A nanobody against a DUF302 protein from Rhizobium jaguaris

A helical methionine, set between a proline and a second methionine, marked the site where a nanobody's CDR1 and CDR2 met the DUF302 domain-containing protein of Rhizobium jaguaris. All structures and changes in binding here came from computation, not measurement.

Target sequence: MGYYFSKTIACSFDEAIKRTTEALKKAGFGIITEIDVKETLKQKLNVDFRNYHILGACNPMMAREALEIEDKIGTMLPCNVIVQDAGDGKIEIAAIDPVASMQAVDNPALRDPAGKIRAMLQTVVDEI

Starting nanobody: EVQLVESGGGLVQAGGSLRLSCVASGILDKDAVLAWYRQPPGNERDWVATIVLIFPNYADSVKGRFTVSRDNAKNTLYLQMNSLEPEDTATYYCWDILRKIWGQGTLVTVSS

Modelled complex:
Amino acid sequence: MGYYFSKTIACSFDEAIKRTTEALKKAGFGIITEIDVKETLKQKLNVDFRNYHILGACNPMMAREALEIEDKIGTMLPCNVIVQDAGDGKIEIAAIDPVASMQAVDNPALRDPAGKIRAMLQTVVDEI
Amino acid sequence: EVQLVESGGGLVQAGGSLRLSCVASGILDKDAVLAWYRQPPGNERDWVATIVLIFPNYADSVKGRFTVSRDNAKNTLYLQMNSLEPEDTATYYCWDILRKIWGQGTLVTVSS
């Protein structure tokens, strides 16, 4: 059982970020956080790391609904999507499976919202 | 089965405004993700705007000029188009992302 959906595409890293960002926006997600892991590791540890971004995607209606159902669920929000160098001119995009991540939260009322976000993220990844 | 029907298209001079409507002929979930796309003559469909509840996202080419909104009581999605340019000429479609249902389209022609 996996915790993510992924797709590998052949393009530049910057183009992959652009395509991922556009696919998320088209699907109704806002991108509220971005972490440049390569830059962060260079700055903090002076270590060279591959291109790797973490994008925090938020569907505001679903986030509000989830927070009303389970007030501590914000520890698992926003839904993260990563974009990383996969070698050989290829880039991997992977999105969290919120149904899998919320298994630690034994609250049945989250099942419908998590299932809808899963379906939306599957569509995003498929359409990149 | 939900059907989507667009209306409000027409001929307008550059700098003008139009409001498009998309009426659903069934029950839309309040959490439906609805979008506007447009297809310029001889080109592929381009994304215009998406709305979830009251939170819109816009393509860069229309941001600041177009406003998407939704009226759940009327089962209707709107696109307010201001400061229209000839490049906005296209057939405009509404799209239900989760159900993968397109409307029939409404033609907007912007003359210079």

Numbering is sequential along each chain, not an antibody scheme. That methionine, target Met61, initially lay against the nanobody's Asp31, Val52 and Leu53. Binder Trp47, Thr50 and Asn57 met a helix end and loop spanning target Lys25 to Phe29, while binder Asp31 and Val33 reached target Lys116 and Met120 on another helix. Each variant was made from, and compared with, the best design so far, called the template.

1. Val33Phe, in CDR1, was predicted to diminish binding. Valine had rested against target Met120, and the variant could not be placed with confidence. The ring may have been too bulky there, but no reliable contacts were available to show it.

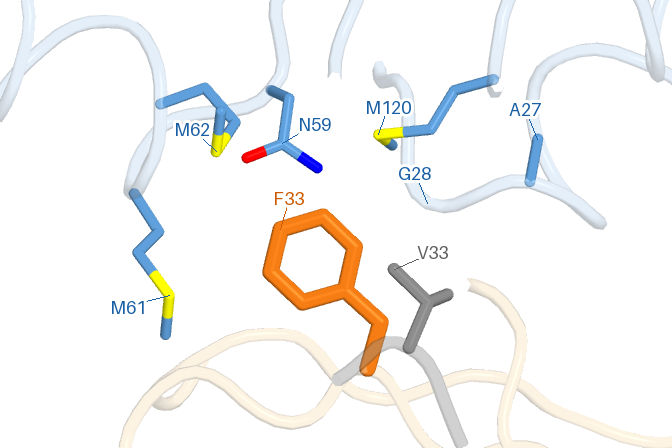
Val33Phe, with the old side chain gray, the new one orange and target residues, including Met61, Met62 and Met120, blue. Here and below, any dashes link polar atoms that lie close in one sampled model; the text goes by what most predictions agree on, which may be fewer bonds.

2. Thr50Glu, in CDR2, was expected to hurt. Threonine had leaned on target Lys26 and hydrogen-bonded to its backbone. No trustworthy arrangement emerged for glutamate, which was perhaps too long for so close an approach.

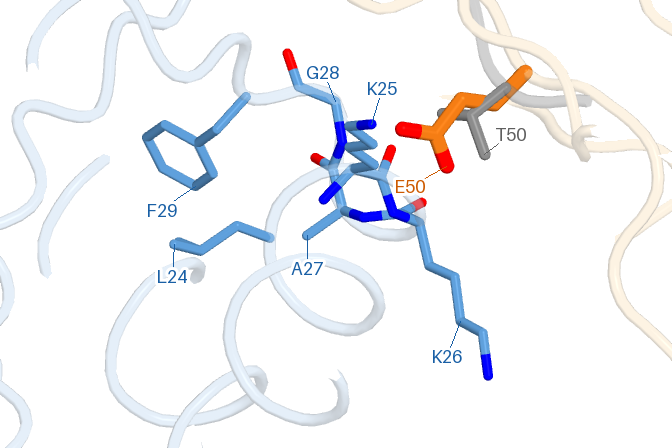
Thr50Glu laid onto the template's pose, near target Lys25, Lys26 and Ala27.

3. Thr50Phe was predicted to bind worse, and its position on the target was uncertain. A phenyl ring cannot replace the hydroxyl's hydrogen bond to the backbone of target Lys26, a plausible reason for the loss.

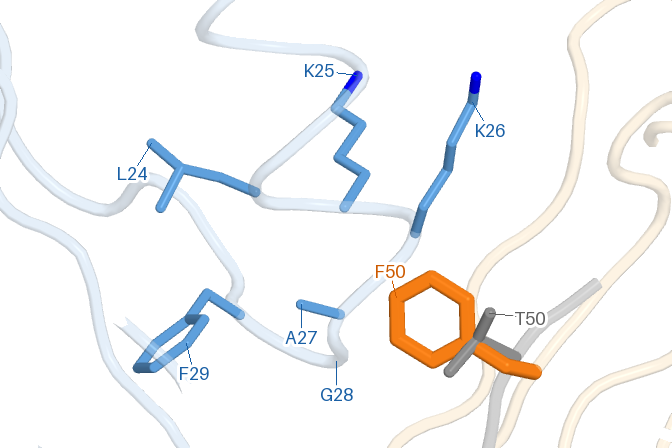
Thr50Phe laid onto the template's pose, beside target Leu24 through Phe29.

4. Leu53Gly, in CDR2, was predicted to boost binding greatly, and the variant became the template. Leucine had pressed on target Met61, which glycine only grazed. Binder Val52 shifted from target Gly28 to Asn59, binder Lys30 and Asp60 gained salt bridges to target Glu65 and Lys25 respectively, and binder Ile97 left target Ala27. Removing the side chain, or freeing the backbone, may have let the whole nanobody settle differently.

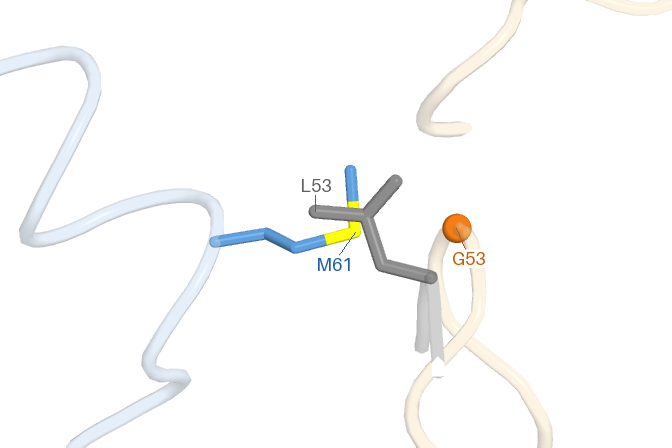
Leu53Gly beside target Met61.

5. Ile97Leu, in CDR3, was predicted to stabilize the complex and was carried forward. Isoleucine had contacted target Thr123, whereas leucine also reached Ala27 and Met120. Moving the branch one carbon outward seemed to suit this largely nonpolar patch, even though binder Lys30 lost its salt bridge and binder Leu98 came away from target Ala119 and Met120.

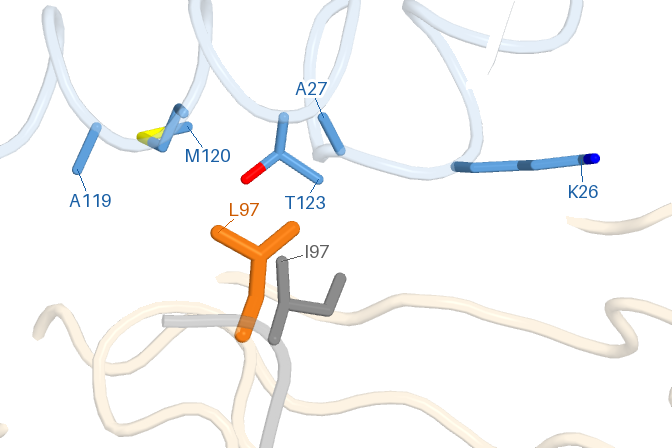
Ile97Leu among target Ala27, Met120 and Thr123.

6. Thr50Asn was expected to hurt badly. Asparagine hydrogen-bonded to the backbone of target Lys25 and Lys26 but gave up threonine's packing on Lys26. Despite some gains elsewhere, binder Val33, Val52 and Phe55 lost hold of target Met120, Asn59 and Pro60 respectively. Extra hydrogen bonding apparently could not make up for the altered fit.

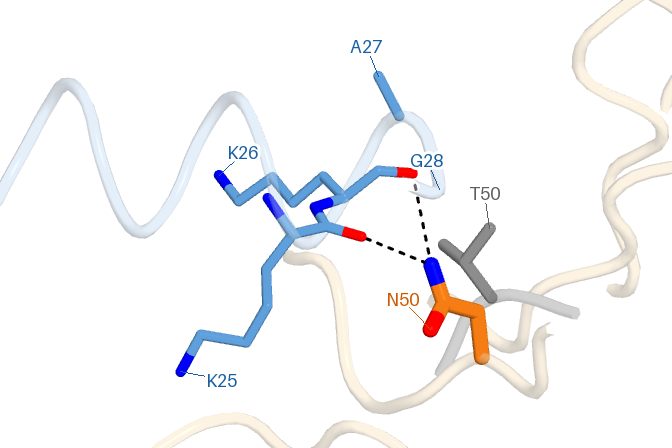
Thr50Asn with target Lys25, Lys26, Ala27 and Gly28.

7. Lys30Glu, in CDR1, left predicted binding about the same and was not kept. Either side chain merely brushed target Met61. The salt bridge to target Glu65 was already absent from the template, which probably explains why reversing the charge mattered so little.

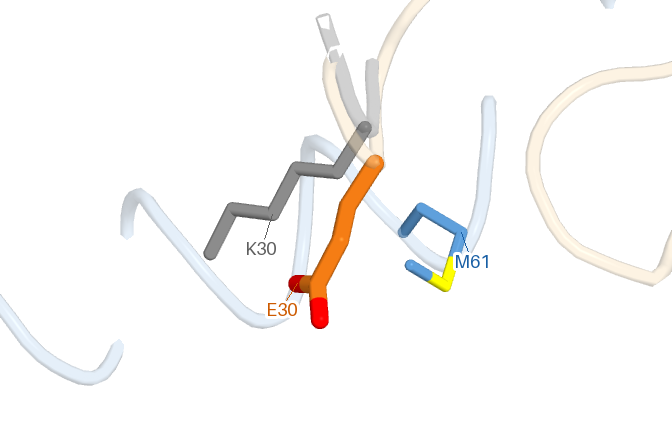
Lys30Glu near target Met61.

8. Asp31Leu + Pro56Ala, in CDR1 and CDR2, was predicted to bind better and became the template. Aspartate had paired with target Lys116 but sat near the like charge of target Glu65. Leucine instead lay against target Met61, Met62 and Glu65, while binder Asp29 took over the bridge to Lys116 and binder Phe55 gained target Phe29. Neither residue at position 56 made steady contact, although removing a proline can change a loop, so the credit could not be divided.

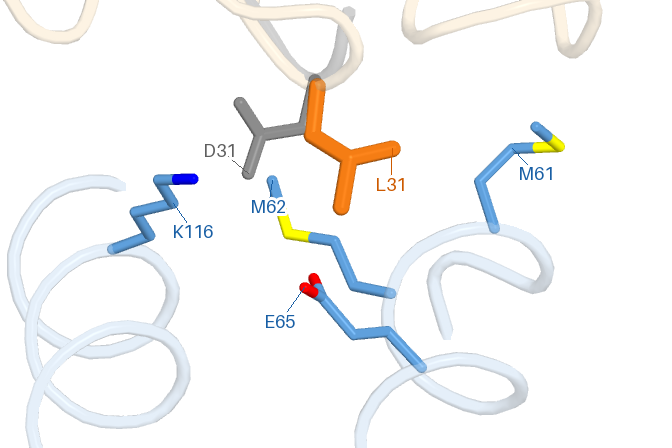
Asp31Leu among target Met61, Met62, Glu65 and Lys116.

9. Leu31Lys + Leu97Tyr was predicted to destabilize the complex. Lysine formed a salt bridge with target Glu65, but abandoned the two methionines and approached the positive target Lys116, whose bridge to binder Asp29 disappeared. Tyrosine kept target Ala27 and Thr123 but lost Met120. Either substitution could have been responsible.

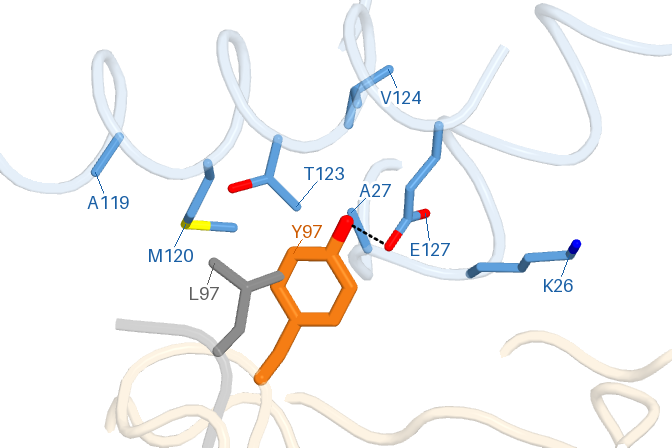
Leu97Tyr with target residues including Ala27, Met120 and Thr123.

10. Phe55Gln, in CDR2, made no appreciable difference to predicted binding, so the template stood. Glutamine retained the ring's contact with target Pro60 but not with Phe29. A new backbone hydrogen bond between binder Tyr58 and target Lys25 may have compensated.

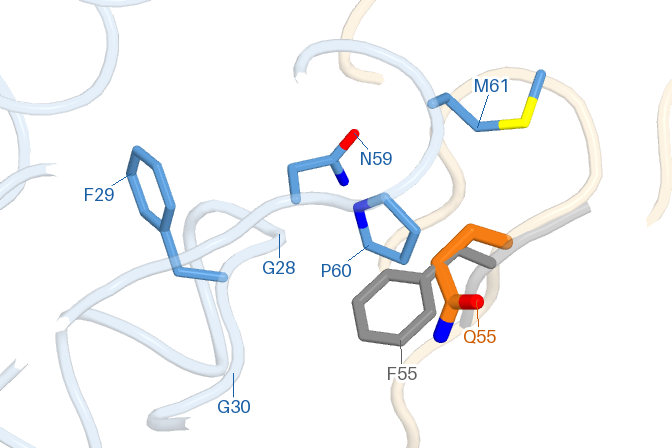
Phe55Gln near target Phe29, Asn59 and Pro60.

11. Leu31Asp + Ile54Thr was expected neither to help nor to hurt, and was not adopted. Aspartate regained its bridge to target Lys116 along with its unfavorable proximity to target Glu65, which now paired with binder Lys30. Position 54, in CDR2, hardly reached target Met61 with either side chain. This result cautioned against crediting Leu31 alone for the gain in variant 8.

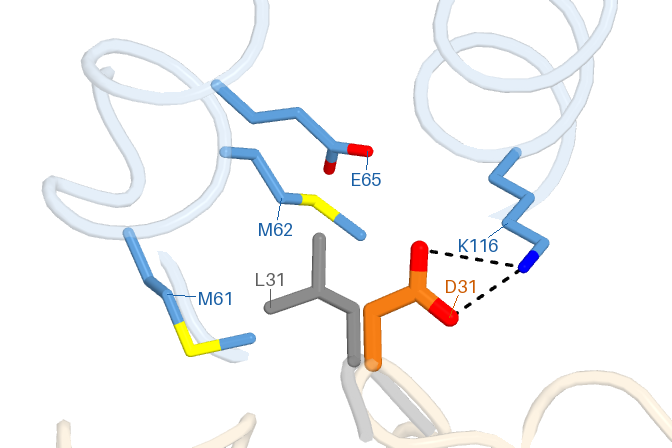
Leu31Asp among target Met61, Met62, Glu65 and Lys116.

12. Asn57Lys, in CDR2, was predicted to diminish binding sharply. Asparagine had hydrogen-bonded to the backbone of target Lys25 and Phe29. Lysine kept only the packing against Lys25, and binder Phe55 also lost target Phe29. A long, charged side chain was presumably a poor substitute for a short amide that can both donate and accept hydrogen bonds.

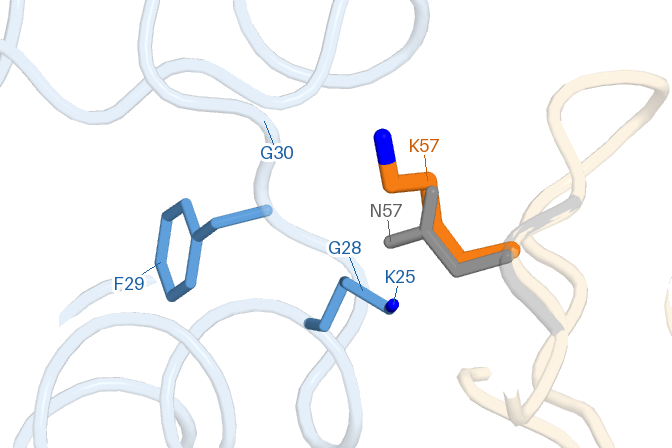
Asn57Lys beside target Lys25, Gly28, Phe29 and Gly30.

13. Asp29Ser + Leu98Tyr, in CDR1 and CDR3, was predicted to bind worse. Serine gave up the salt bridge to target Lys116, while tyrosine kept leucine's contact with that lysine and added target Ala119. The missing charge pair was a plausible cause, but neither substitution was tested alone.

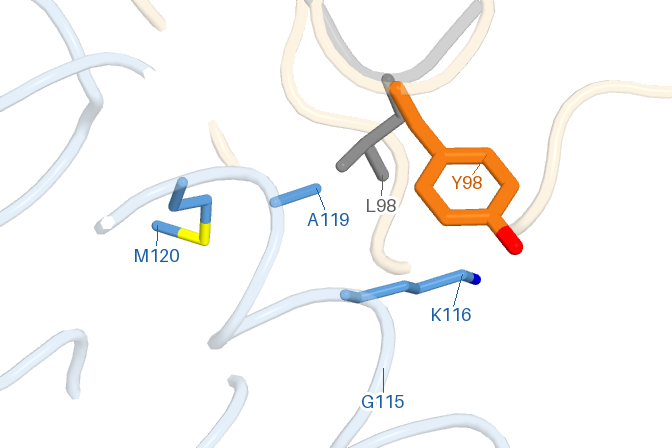
Leu98Tyr with target Gly115, Lys116, Ala119 and Met120.

14. Phe55Leu was expected to hurt. Leucine still touched target Phe29 and Pro60, and binder Val52 even gained target Gly28, so the contacts did not explain the result. Nor did a simple need for an aromatic ring, since glutamine had been tolerated.

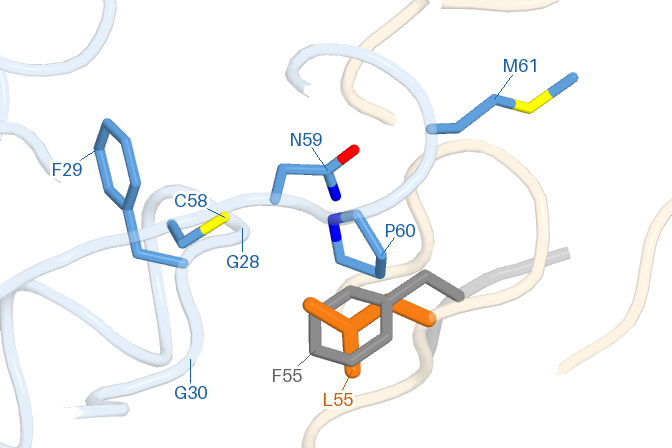
Phe55Leu near target Phe29, Pro60 and Met61.

15. Val52Pro, in CDR2, was predicted to destabilize the complex severely. Proline sat against target Gly28 instead of Asn59, and binder Phe55 lost target Phe29, although binder Leu31 gained target Lys116. Proline restricts the backbone and lacks an amide hydrogen, so it may have distorted the loop.

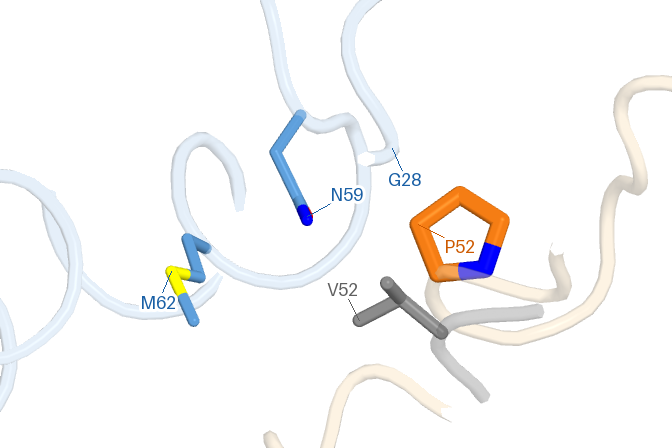
Val52Pro with target Gly28, Asn59 and Met62.

16. With Leu98Arg, the nanobody was predicted to bind far worse. Leucine had rested on target Lys116. Arginine kept that contact, added target Ala119 and formed a salt bridge with target Asp112, but brought its positive charge close to Lys116. Repulsion may have outweighed the new contacts.

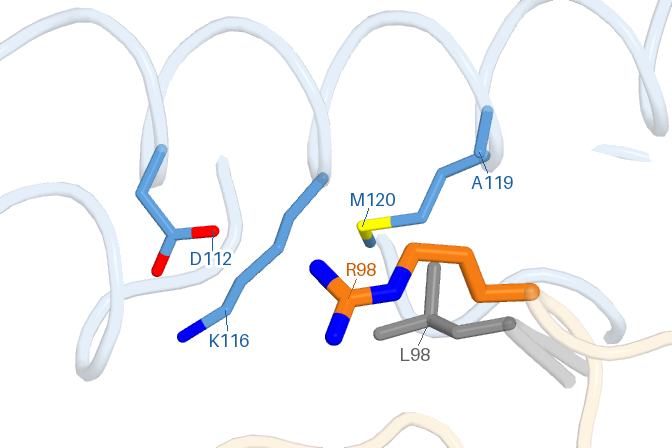
Leu98Arg among target Asp112, Lys116, Ala119 and Met120.

17. Ile54Val was predicted to leave binding essentially unchanged, and the template kept isoleucine. Both side chains only skimmed target Met61, consistent with a peripheral position where a methyl group counted for little.

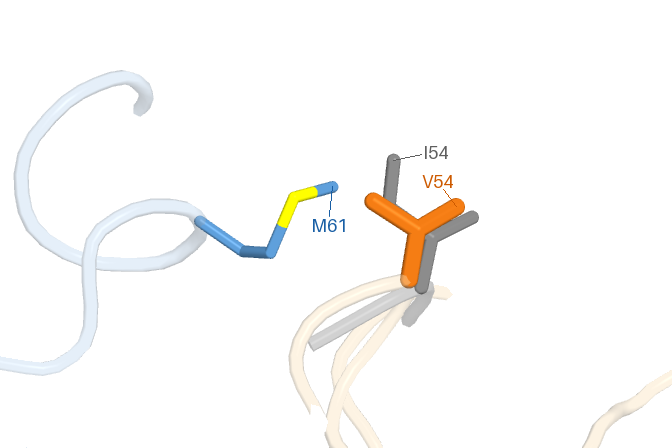
Ile54Val beside target Met61.

18. Thr50Asp was predicted to diminish binding greatly, and no dependable pose was found. Threonine had hydrogen-bonded to the backbone of target Lys26. A charged carboxylate cannot donate such a bond and is costly to strip of water, which could explain why the nearby target lysines did not rescue it.

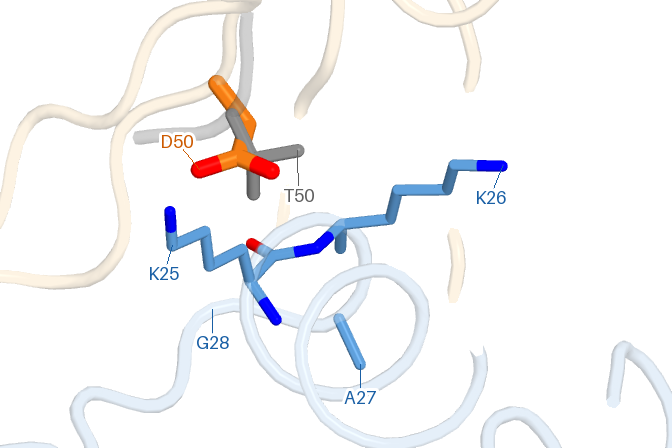
Thr50Asp laid onto the template's pose, near target Lys25 through Gly28.

19. Asn57Ser was predicted to destabilize the complex. Serine still touched target Lys25 but lost the hydrogen bonds to the backbone of Lys25 and Phe29, and binder Thr50 no longer leaned on target Lys26. Although polar, serine was probably too short to do the amide's job.

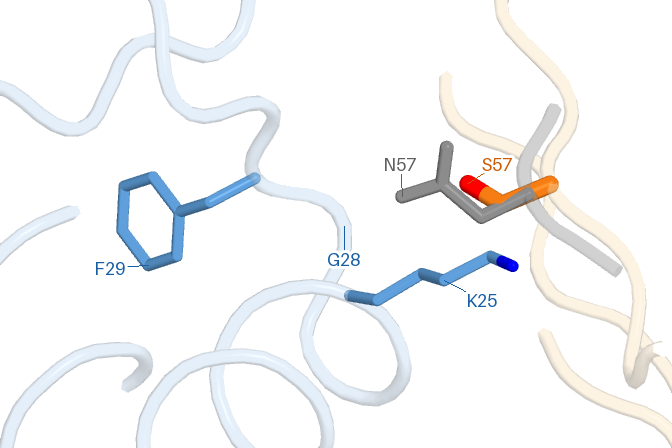
Asn57Ser beside target Lys25, Gly28 and Phe29.

The best design was variant 8, carrying Asp31Leu + Leu53Gly + Pro56Ala + Ile97Leu. It was predicted to bind far better than the starting nanobody, and its interface was modelled with confidence.

Final sequence: EVQLVESGGGLVQAGGSLRLSCVASGILDKLAVLAWYRQPPGNERDWVATIVGIFANYADSVKGRFTVSRDNAKNTLYLQMNSLEPEDTATYYCWDLLRKIWGQGTLVTVSS

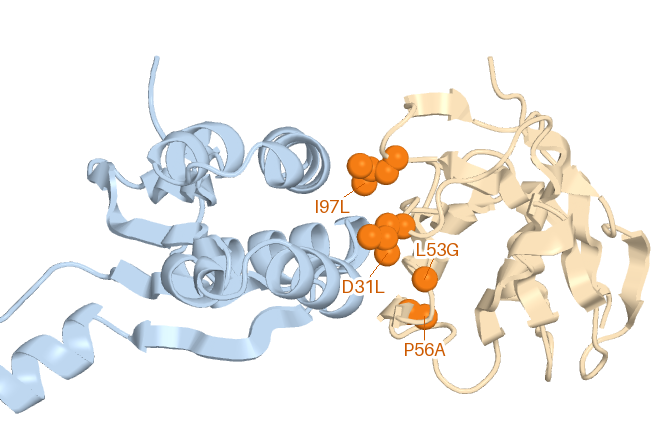
The whole final complex, with the target pale blue, the binder pale orange and the side chains that differ from the start as orange spheres.

Against this target, the predictions favored short polar side chains matched to the backbone between target Lys25 and Phe29. Binder Thr50 and Asn57 supplied them, with Trp47 packed alongside, and every replacement tried at 50 or 57 was expected to hurt. Elsewhere in CDR2, they favored valine over proline at 52, glycine over leucine at 53, and phenylalanine or glutamine over leucine at 55.

Around target Met120, they favored modest aliphatic side chains, namely binder Val33 and Leu97. Target Lys116 was best served by a nearby acid, such as binder Asp29, and an uncharged neighbor, Leu98. Binder position 31 accommodated leucine against the target methionines or aspartate paired with Lys116, while positions 30 and 54 tolerated the changes tried. The predictions argued against an acid or ring at 50, a ring at 33, and added positive charge near target Lys116, even when that charge brought a salt bridge of its own.